Engineer: The target is acylphosphatase: MFIYFPFRFSSLLLVLFTLSMGSLKLLSTEFEVYGIVQGVFFRKYTQQEATRLGLKGWCMNTQAGTVKGVLEGDANKVADMKTWLQTKGSPQSRIDKTEFKNEKEIQKLTFDDFKIKR

The starting binder is a nanobody, numbered sequentially along its chain: QVQLQESGGGLVAAGGSLRLSCAASGNTSNIFLTGWYRQAPGKERELVASIMSNGYTIYADSVKGRFTISRDNAKNTVYLAMASLKPEDTAVYYCAAAEWSDDFDNIGDPSEYNYWGQGTQVTVSS

Analyst: All structures and binding outcomes here are predictions, with no experimental backing.

Engineer: The first trial changes the binder's tryptophan 100 to aspartate and aspartate 103 to threonine, both in CDR3. Trp100 lies against the target's Asn61, Thr62 and Gln63 and hydrogen-bonds to Gln38 and the Thr62 backbone, while Asp103 forms a salt bridge with target Arg118. What is the expected effect?

Analyst: Binding is expected to diminish greatly. The variant has no reliable predicted pose. Losing a broad aromatic surface and a charge pair could each do harm, and this trial cannot separate them.

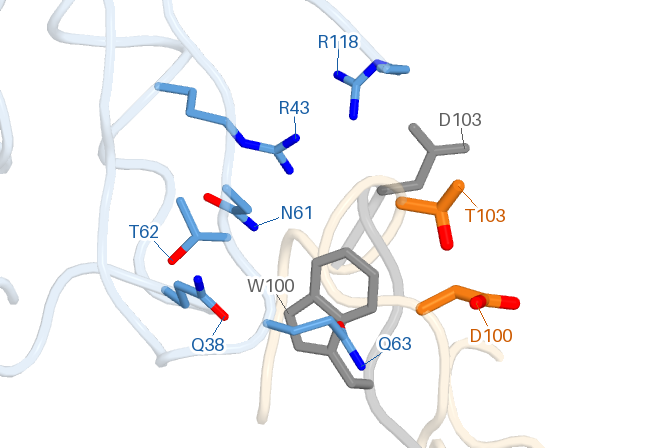
Tryptophan 100 to aspartate and aspartate 103 to threonine, with old side chains gray, new ones orange, and target residues including Gln38, Thr62 and Arg118 blue. Throughout, dashed lines are the polar contacts of just the one model drawn; the text goes by what most predictions agree on, which may be fewer bonds.

Engineer: Next come asparagine 54 to tyrosine, in CDR2, and aspartate 103 to glutamate. Asn54 only grazes target Ala64 and Gly65, and Asp103 rests against Arg118. What is the expected outcome?

Analyst: Probably diminished binding. Tyr54 hydrogen-bonds to the target's Gly35 backbone and contacts Gly65. Glu103 keeps the salt bridge but not the close packing, and binder Tyr56 loses contact with target Arg94. Those losses may outweigh the gains.

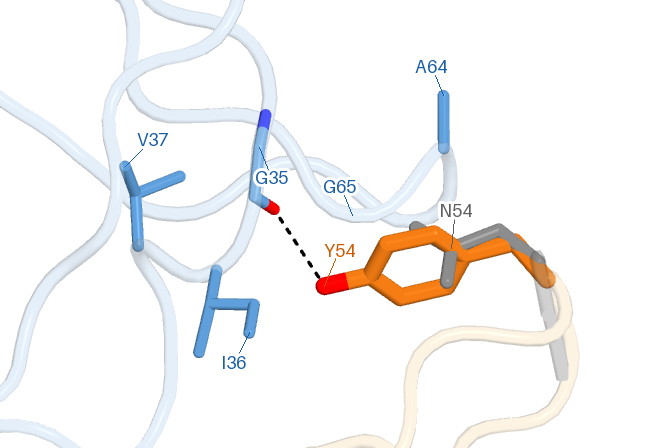
Asparagine 54 to tyrosine, with target Gly35, Ala64 and Gly65.

Engineer: In CDR2, Tyr56 covers target Gly35, Ile36, Arg94 and Asp96, hydrogen-bonding to the last. Is tyrosine 56 to asparagine bad news?

Analyst: Neither good nor bad, by prediction, so the parent sequence stays. Asn56 touches Ile36 and hydrogen-bonds to Arg94 and the Gly35 backbone. These polar contacts plausibly make up for the missing ring.

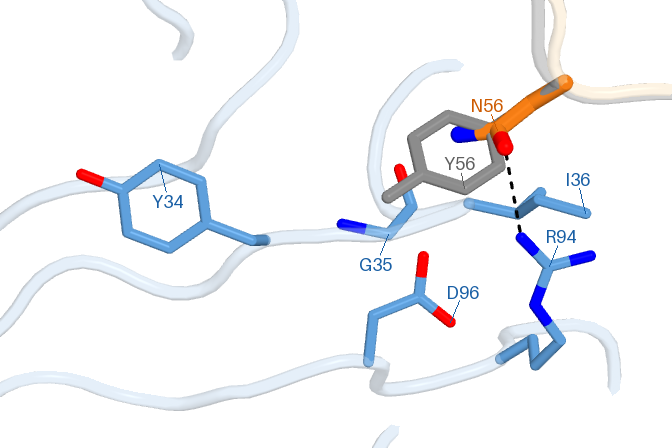
Tyrosine 56 to asparagine, with target Gly35, Ile36, Arg94 and Asp96.

Engineer: In CDR3, Asp102 touches target Arg118, and its backbone hydrogen-bonds to Arg43. Suppose aspartate 102 to tryptophan binds about as well as the parent sequence. True or false?

Analyst: False; it is predicted to bind worse. Trp102 makes backbone bonds to target Arg43 and Asn61 and reaches Met60, but leaves Arg118. Binder Tyr56 also stops packing against target Asp96, so the bulky ring may shift how the binder sits.

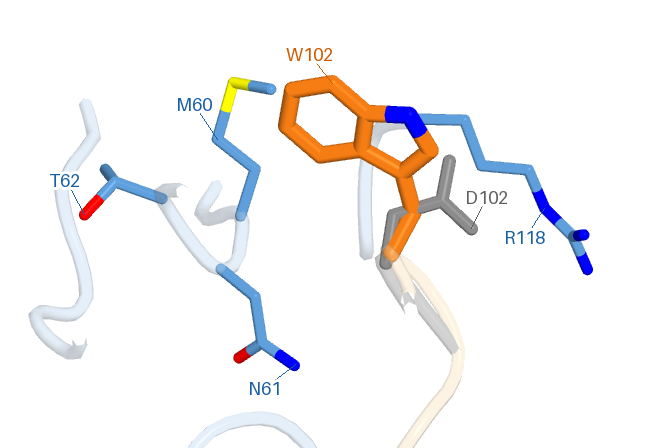
Aspartate 102 to tryptophan, with target Met60, Asn61 and Arg118.

Engineer: Take asparagine 54 to leucine with tryptophan 100 to glycine. Asn54 skims target Ala64 and Gly65, while Trp100 spans Gln38 and Asn61 through Gln63. Would ordering this give me a better binder?

Analyst: No, a far worse one is predicted, with no dependable placement on the target. Glycine removes the whole indole, which makes it the likelier cause, although the leucine cannot be cleared.

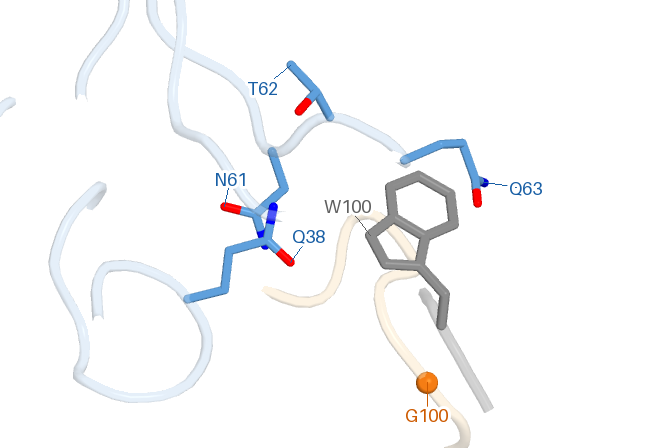
Tryptophan 100 to glycine, with target Gln38, Asn61, Thr62 and Gln63.

Engineer: Now aspartate 102 to proline with phenylalanine 104 to leucine. Asp102 meets target Arg43 and Arg118; Phe104 sits on target Gly39 and bonds through its backbone to Arg43 and Asn61. Does binding stay intact?

Analyst: Yes, and it is predicted to improve, so both substitutions enter the parent sequence. Leu104 keeps the phenylalanine's contacts. Pro102 gives up Arg118 but makes backbone bonds to both Arg43 and Asn61, and binder Asp103 gains one to Arg43. Proline may hold the loop in a shape suited to these bonds, though the credit belongs to the pair.

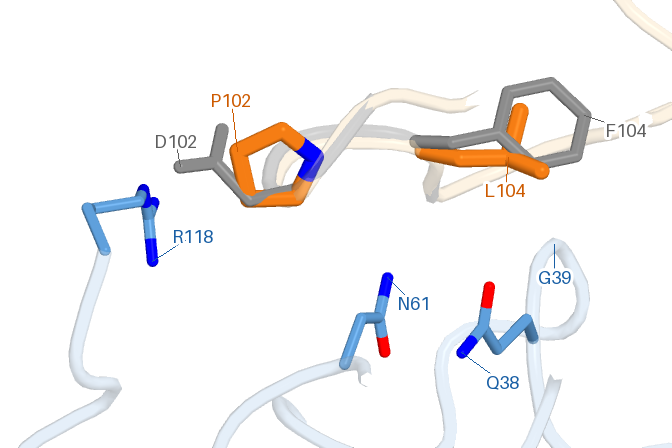
Phenylalanine 104 to leucine and aspartate 102 to proline, with target Gln38, Gly39, Asn61 and Arg118.

Engineer: What effect is expected from phenylalanine 32 to tryptophan with methionine 52 to arginine? Phe32, in CDR1, rests on target Gln38 and Gly65; Met52, in CDR2, just brushes Ile36 and Gln38.

Analyst: They are expected to diminish binding. Arg52 bonds to the Gln38 backbone, but Trp32 retains only Gln38, and binder Tyr56 loses packing against target Arg94 and Asp96. Two larger side chains may crowd this patch.

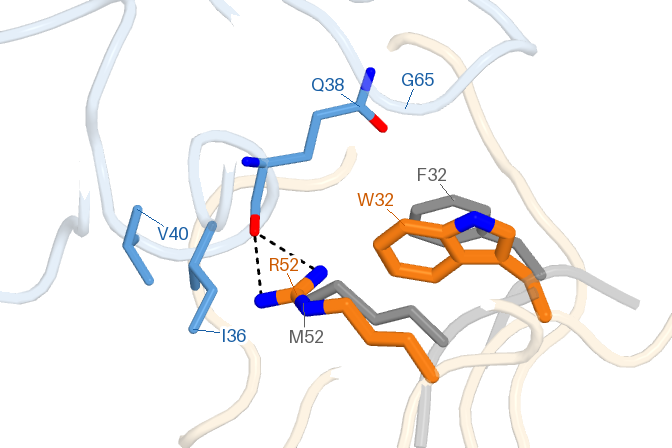
Phenylalanine 32 to tryptophan and methionine 52 to arginine, with target Ile36, Gln38 and Gly65.

Engineer: Pair phenylalanine 32 to tryptophan with asparagine 106 to glutamine instead. Phe32 contacts target Gln38 and Gly65, and Asn106, in CDR3, leans on Phe41. What is the likely outcome?

Analyst: Greatly diminished binding is predicted. Trp32 again misses Gly65. Gln106 still meets Phe41, but binder Leu104 comes off target Gly39. The longer side chain at 106 might disturb the loop, but its effect is not isolated.

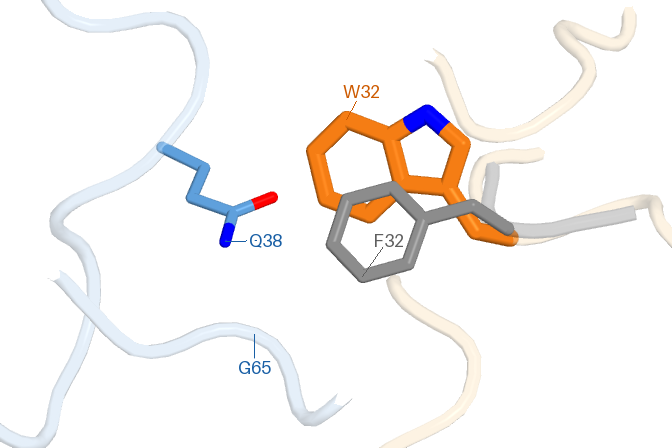
Phenylalanine 32 to tryptophan, with target Gln38 and Gly65.

Engineer: Are aspartate 103 to tryptophan and aspartate 105 to valine bad news together? Asp103 pairs with target Arg118 and makes a backbone bond to Arg43. Asp105 pairs with Arg43, touches Phe41, and bonds backbone to backbone with Val40 and Phe41.

Analyst: Yes, very bad news for predicted binding. Trp103 only lies against Arg118, while Val105 keeps the backbone bonds and the Phe41 contact. Both salt bridges vanish, suggesting that hydrophobic contact cannot replace negative charge beside these arginines.

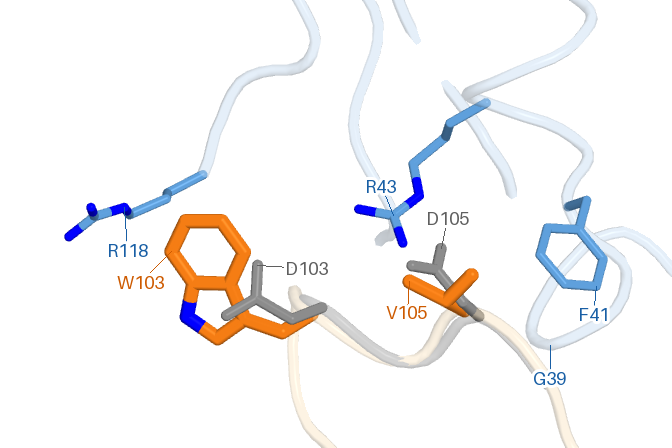
Aspartate 105 to valine and aspartate 103 to tryptophan, with target Phe41, Arg43 and Arg118.

Engineer: Ile58, in CDR2, contacts target Ile36; Ile107, in CDR3, sits on Gly39 and shares a backbone hydrogen bond with it. True or false: isoleucine 58 to phenylalanine plus isoleucine 107 to phenylalanine leaves binding about equal?

Analyst: False; modelled binding is worse. Phe107 keeps both Gly39 interactions and adds target Val40, but Phe58 leaves Ile36 and scarcely reaches Gln92. Binder Phe32 also loses target Gln38. The rings may fit less neatly than the isoleucines.

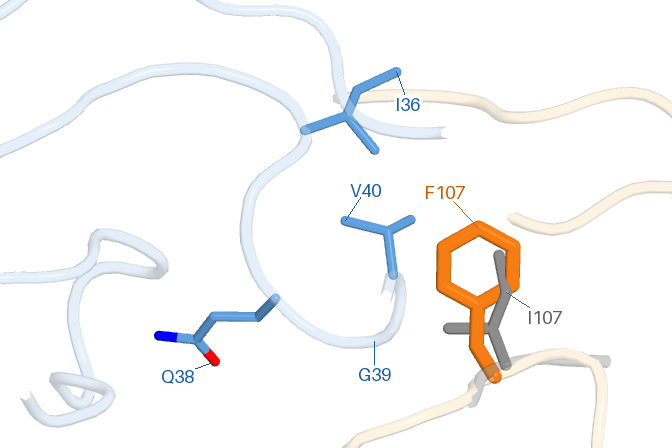
Isoleucine 107 to phenylalanine, with target Gln38, Gly39 and Val40.

Engineer: Would tryptophan 100 to aspartate alone give me a better binder? It replaces the residue that engages target Gln38 and Asn61 through Gln63.

Analyst: No, the prediction is a far worse binder, again without a trustworthy pose. This isolates position 100. A short, charged side chain presumably cannot reproduce the indole's combination of broad packing and hydrogen bonding.

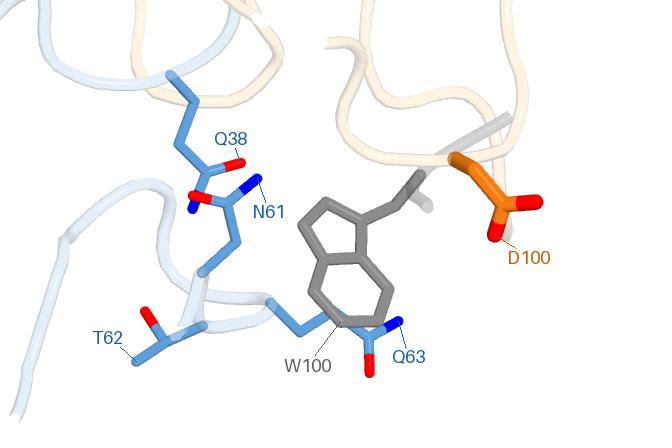
Tryptophan 100 to aspartate, laid onto the earlier design's pose, with target Gln38, Asn61, Thr62 and Gln63.

Engineer: Does asparagine 106 to aspartate, at the contact with target Phe41, leave binding intact?

Analyst: Yes, predicted binding is essentially untouched, and the parent sequence stays. Asp106 still meets Phe41. The two side chains have nearly the same shape, which seems to matter more here than charge.

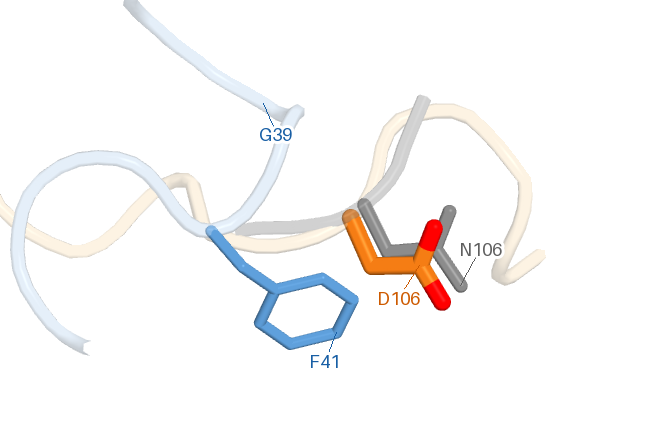
Asparagine 106 to aspartate, with target Gly39 and Phe41.

Engineer: And what is the expected effect of asparagine 106 to valine, at that same Phe41 contact?

Analyst: It is expected to diminish binding sharply. Val106 also touches Phe41, so the contacts do not explain it. One possibility is that asparagine and aspartate support a turn that beta-branched valine disfavors.

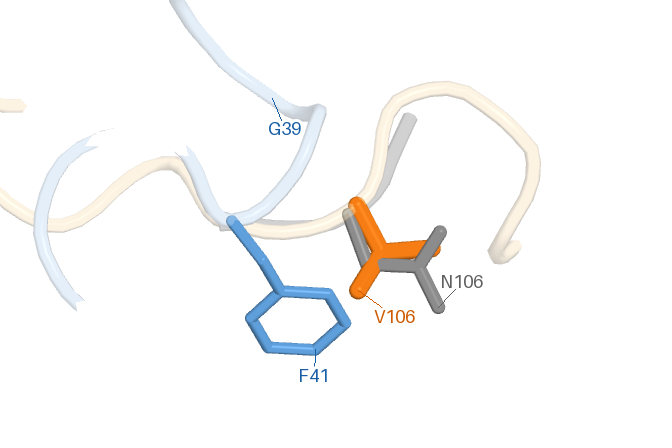
Asparagine 106 to valine, with target Gly39 and Phe41.

Engineer: Binder Met52 makes only glancing contact with target Ile36 and Gln38. What outcome is expected for methionine 52 to tyrosine?

Analyst: Improved binding is expected, and Tyr52 joins the parent sequence. It packs against Ile36 and hydrogen-bonds to the Gln38 backbone. Arginine, in its paired trial, makes that bond without the packing, so tyrosine's advantage may lie in supplying both.

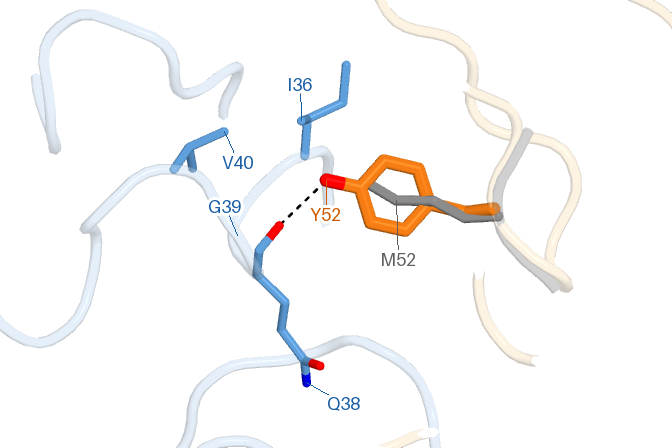
Methionine 52 to tyrosine, with target Ile36 and Gln38.

Engineer: Is isoleucine 58 to tyrosine with glycine 108 to phenylalanine bad news? Ile58 rests on target Ile36, while Gly108, in CDR3, has no lasting target contact.

Analyst: Neither good nor bad in the prediction, and neither substitution is kept. Tyr58 hardly reaches Ile36, but Phe108 contacts target Gln92. Binder Asn54 gains a bond to the target's Ala64 backbone, and the binder's Thr57 backbone gains one to Arg94. Gains and losses may cancel.

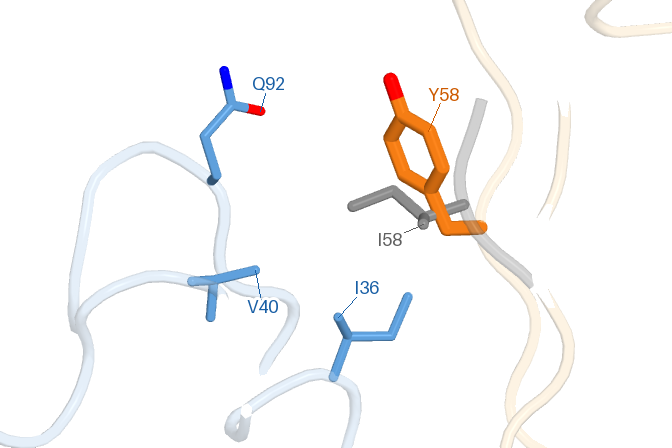
Isoleucine 58 to tyrosine, with target Ile36, Val40 and Gln92.

Engineer: Consider glycine 108 to phenylalanine alone, where glycine has no steady partner. True or false: it binds about as well as the parent sequence?

Analyst: True, computed binding is about equal, so glycine stays. Phe108 only grazes target Gln92, suggesting that this edge has room for a ring but offers it little.

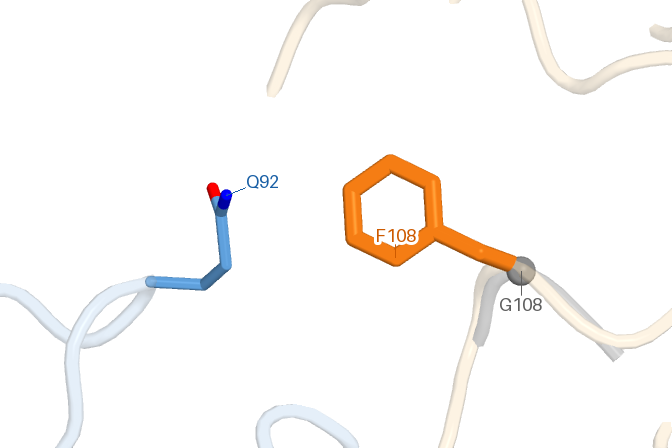
Glycine 108 to phenylalanine, with target Gln92.

Engineer: Would ordering asparagine 106 to serine with isoleucine 107 to glutamine give me a better binder? Asn106 lies against target Phe41, and Ile107 against Gly39.

Analyst: No, a worse one is predicted. Ser106 keeps Phe41, and Gln107 keeps the backbone bond to Gly39 but not the packing. Binder Leu104 also loses a contact with target Gln38. A polar residue at 107 may cover this surface poorly, though serine could contribute.

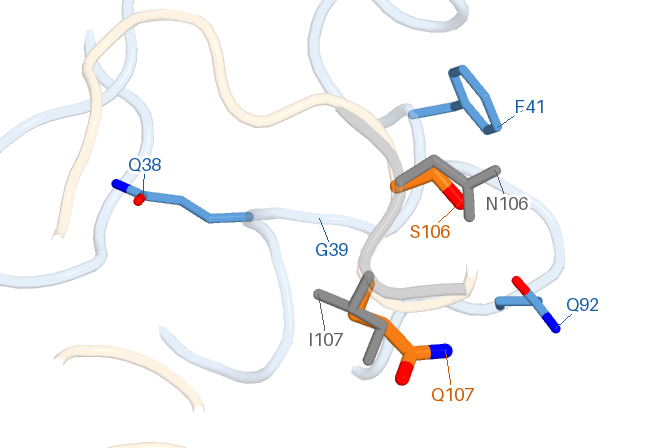
Isoleucine 107 to glutamine and asparagine 106 to serine, with target Gln38, Gly39 and Phe41.

Engineer: Ser101, in CDR3, lightly brushes target Asn61. Does serine 101 to glycine leave binding intact?

Analyst: No, it is predicted to impair binding. Gly101 brushes Asn61 too, so the contacts give no explanation. Glycine may make the loop beside Trp100 too flexible.

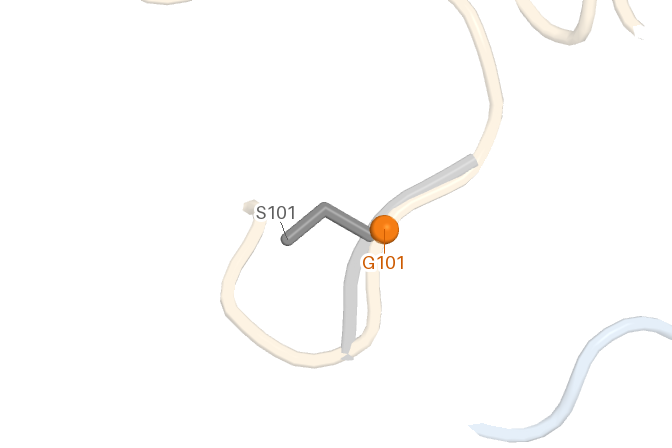
Serine 101 to glycine, with no target residue close enough to draw.

Engineer: Which design comes out best overall?

Analyst: The one carrying methionine 52 to tyrosine, aspartate 102 to proline and phenylalanine 104 to leucine. It has a confidently modelled interface and is predicted to bind far better than the start. Its sequence is: QVQLQESGGGLVAAGGSLRLSCAASGNTSNIFLTGWYRQAPGKERELVASIYSNGYTIYADSVKGRFTISRDNAKNTVYLAMASLKPEDTAVYYCAAAEWSPDLDNIGDPSEYNYWGQGTQVTVSS

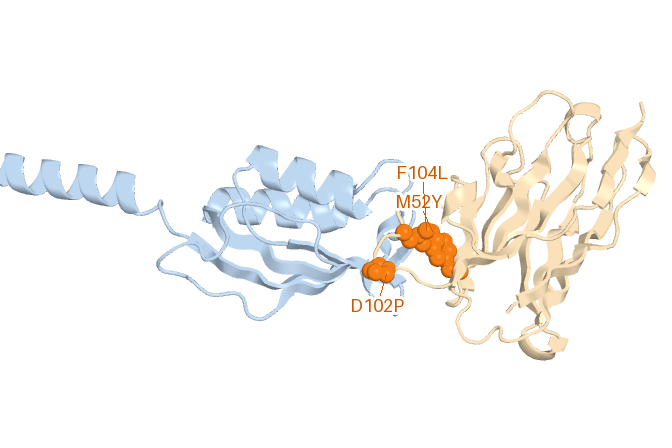
The whole final complex, with the target pale blue, the binder pale orange and the side chains that differ from the start as orange spheres.

Engineer: What does this target want from a binder?

Analyst: The predictions favor an interface carried mainly by CDR3. That means tryptophan at 100 against target Gln38 and Asn61 through Gln63, and aspartates at 103 and 105 facing target Arg118 and Arg43. Proline at 102 and leucine at 104 are favored together, in a loop whose backbone bonds to the target's Gly39 through Phe41, Arg43 and Asn61. Position 106 suits asparagine or aspartate, and isoleucine remains the choice at 107.

Outside that loop, they favor tyrosine at 52, for both packing and a hydrogen bond, with Phe32 and Ile58 retained around target Gln38 and Ile36. Position 56 accepts tyrosine or asparagine, and a ring at 108 adds little.

They argue against shrinking Trp100, removing both salt bridges, or placing glycine at 101, tryptophan at 102 or valine at 106. Tryptophan at 32 also looks unpromising, though it appears only in pairs. A new contact seems to help only if the surrounding fit survives.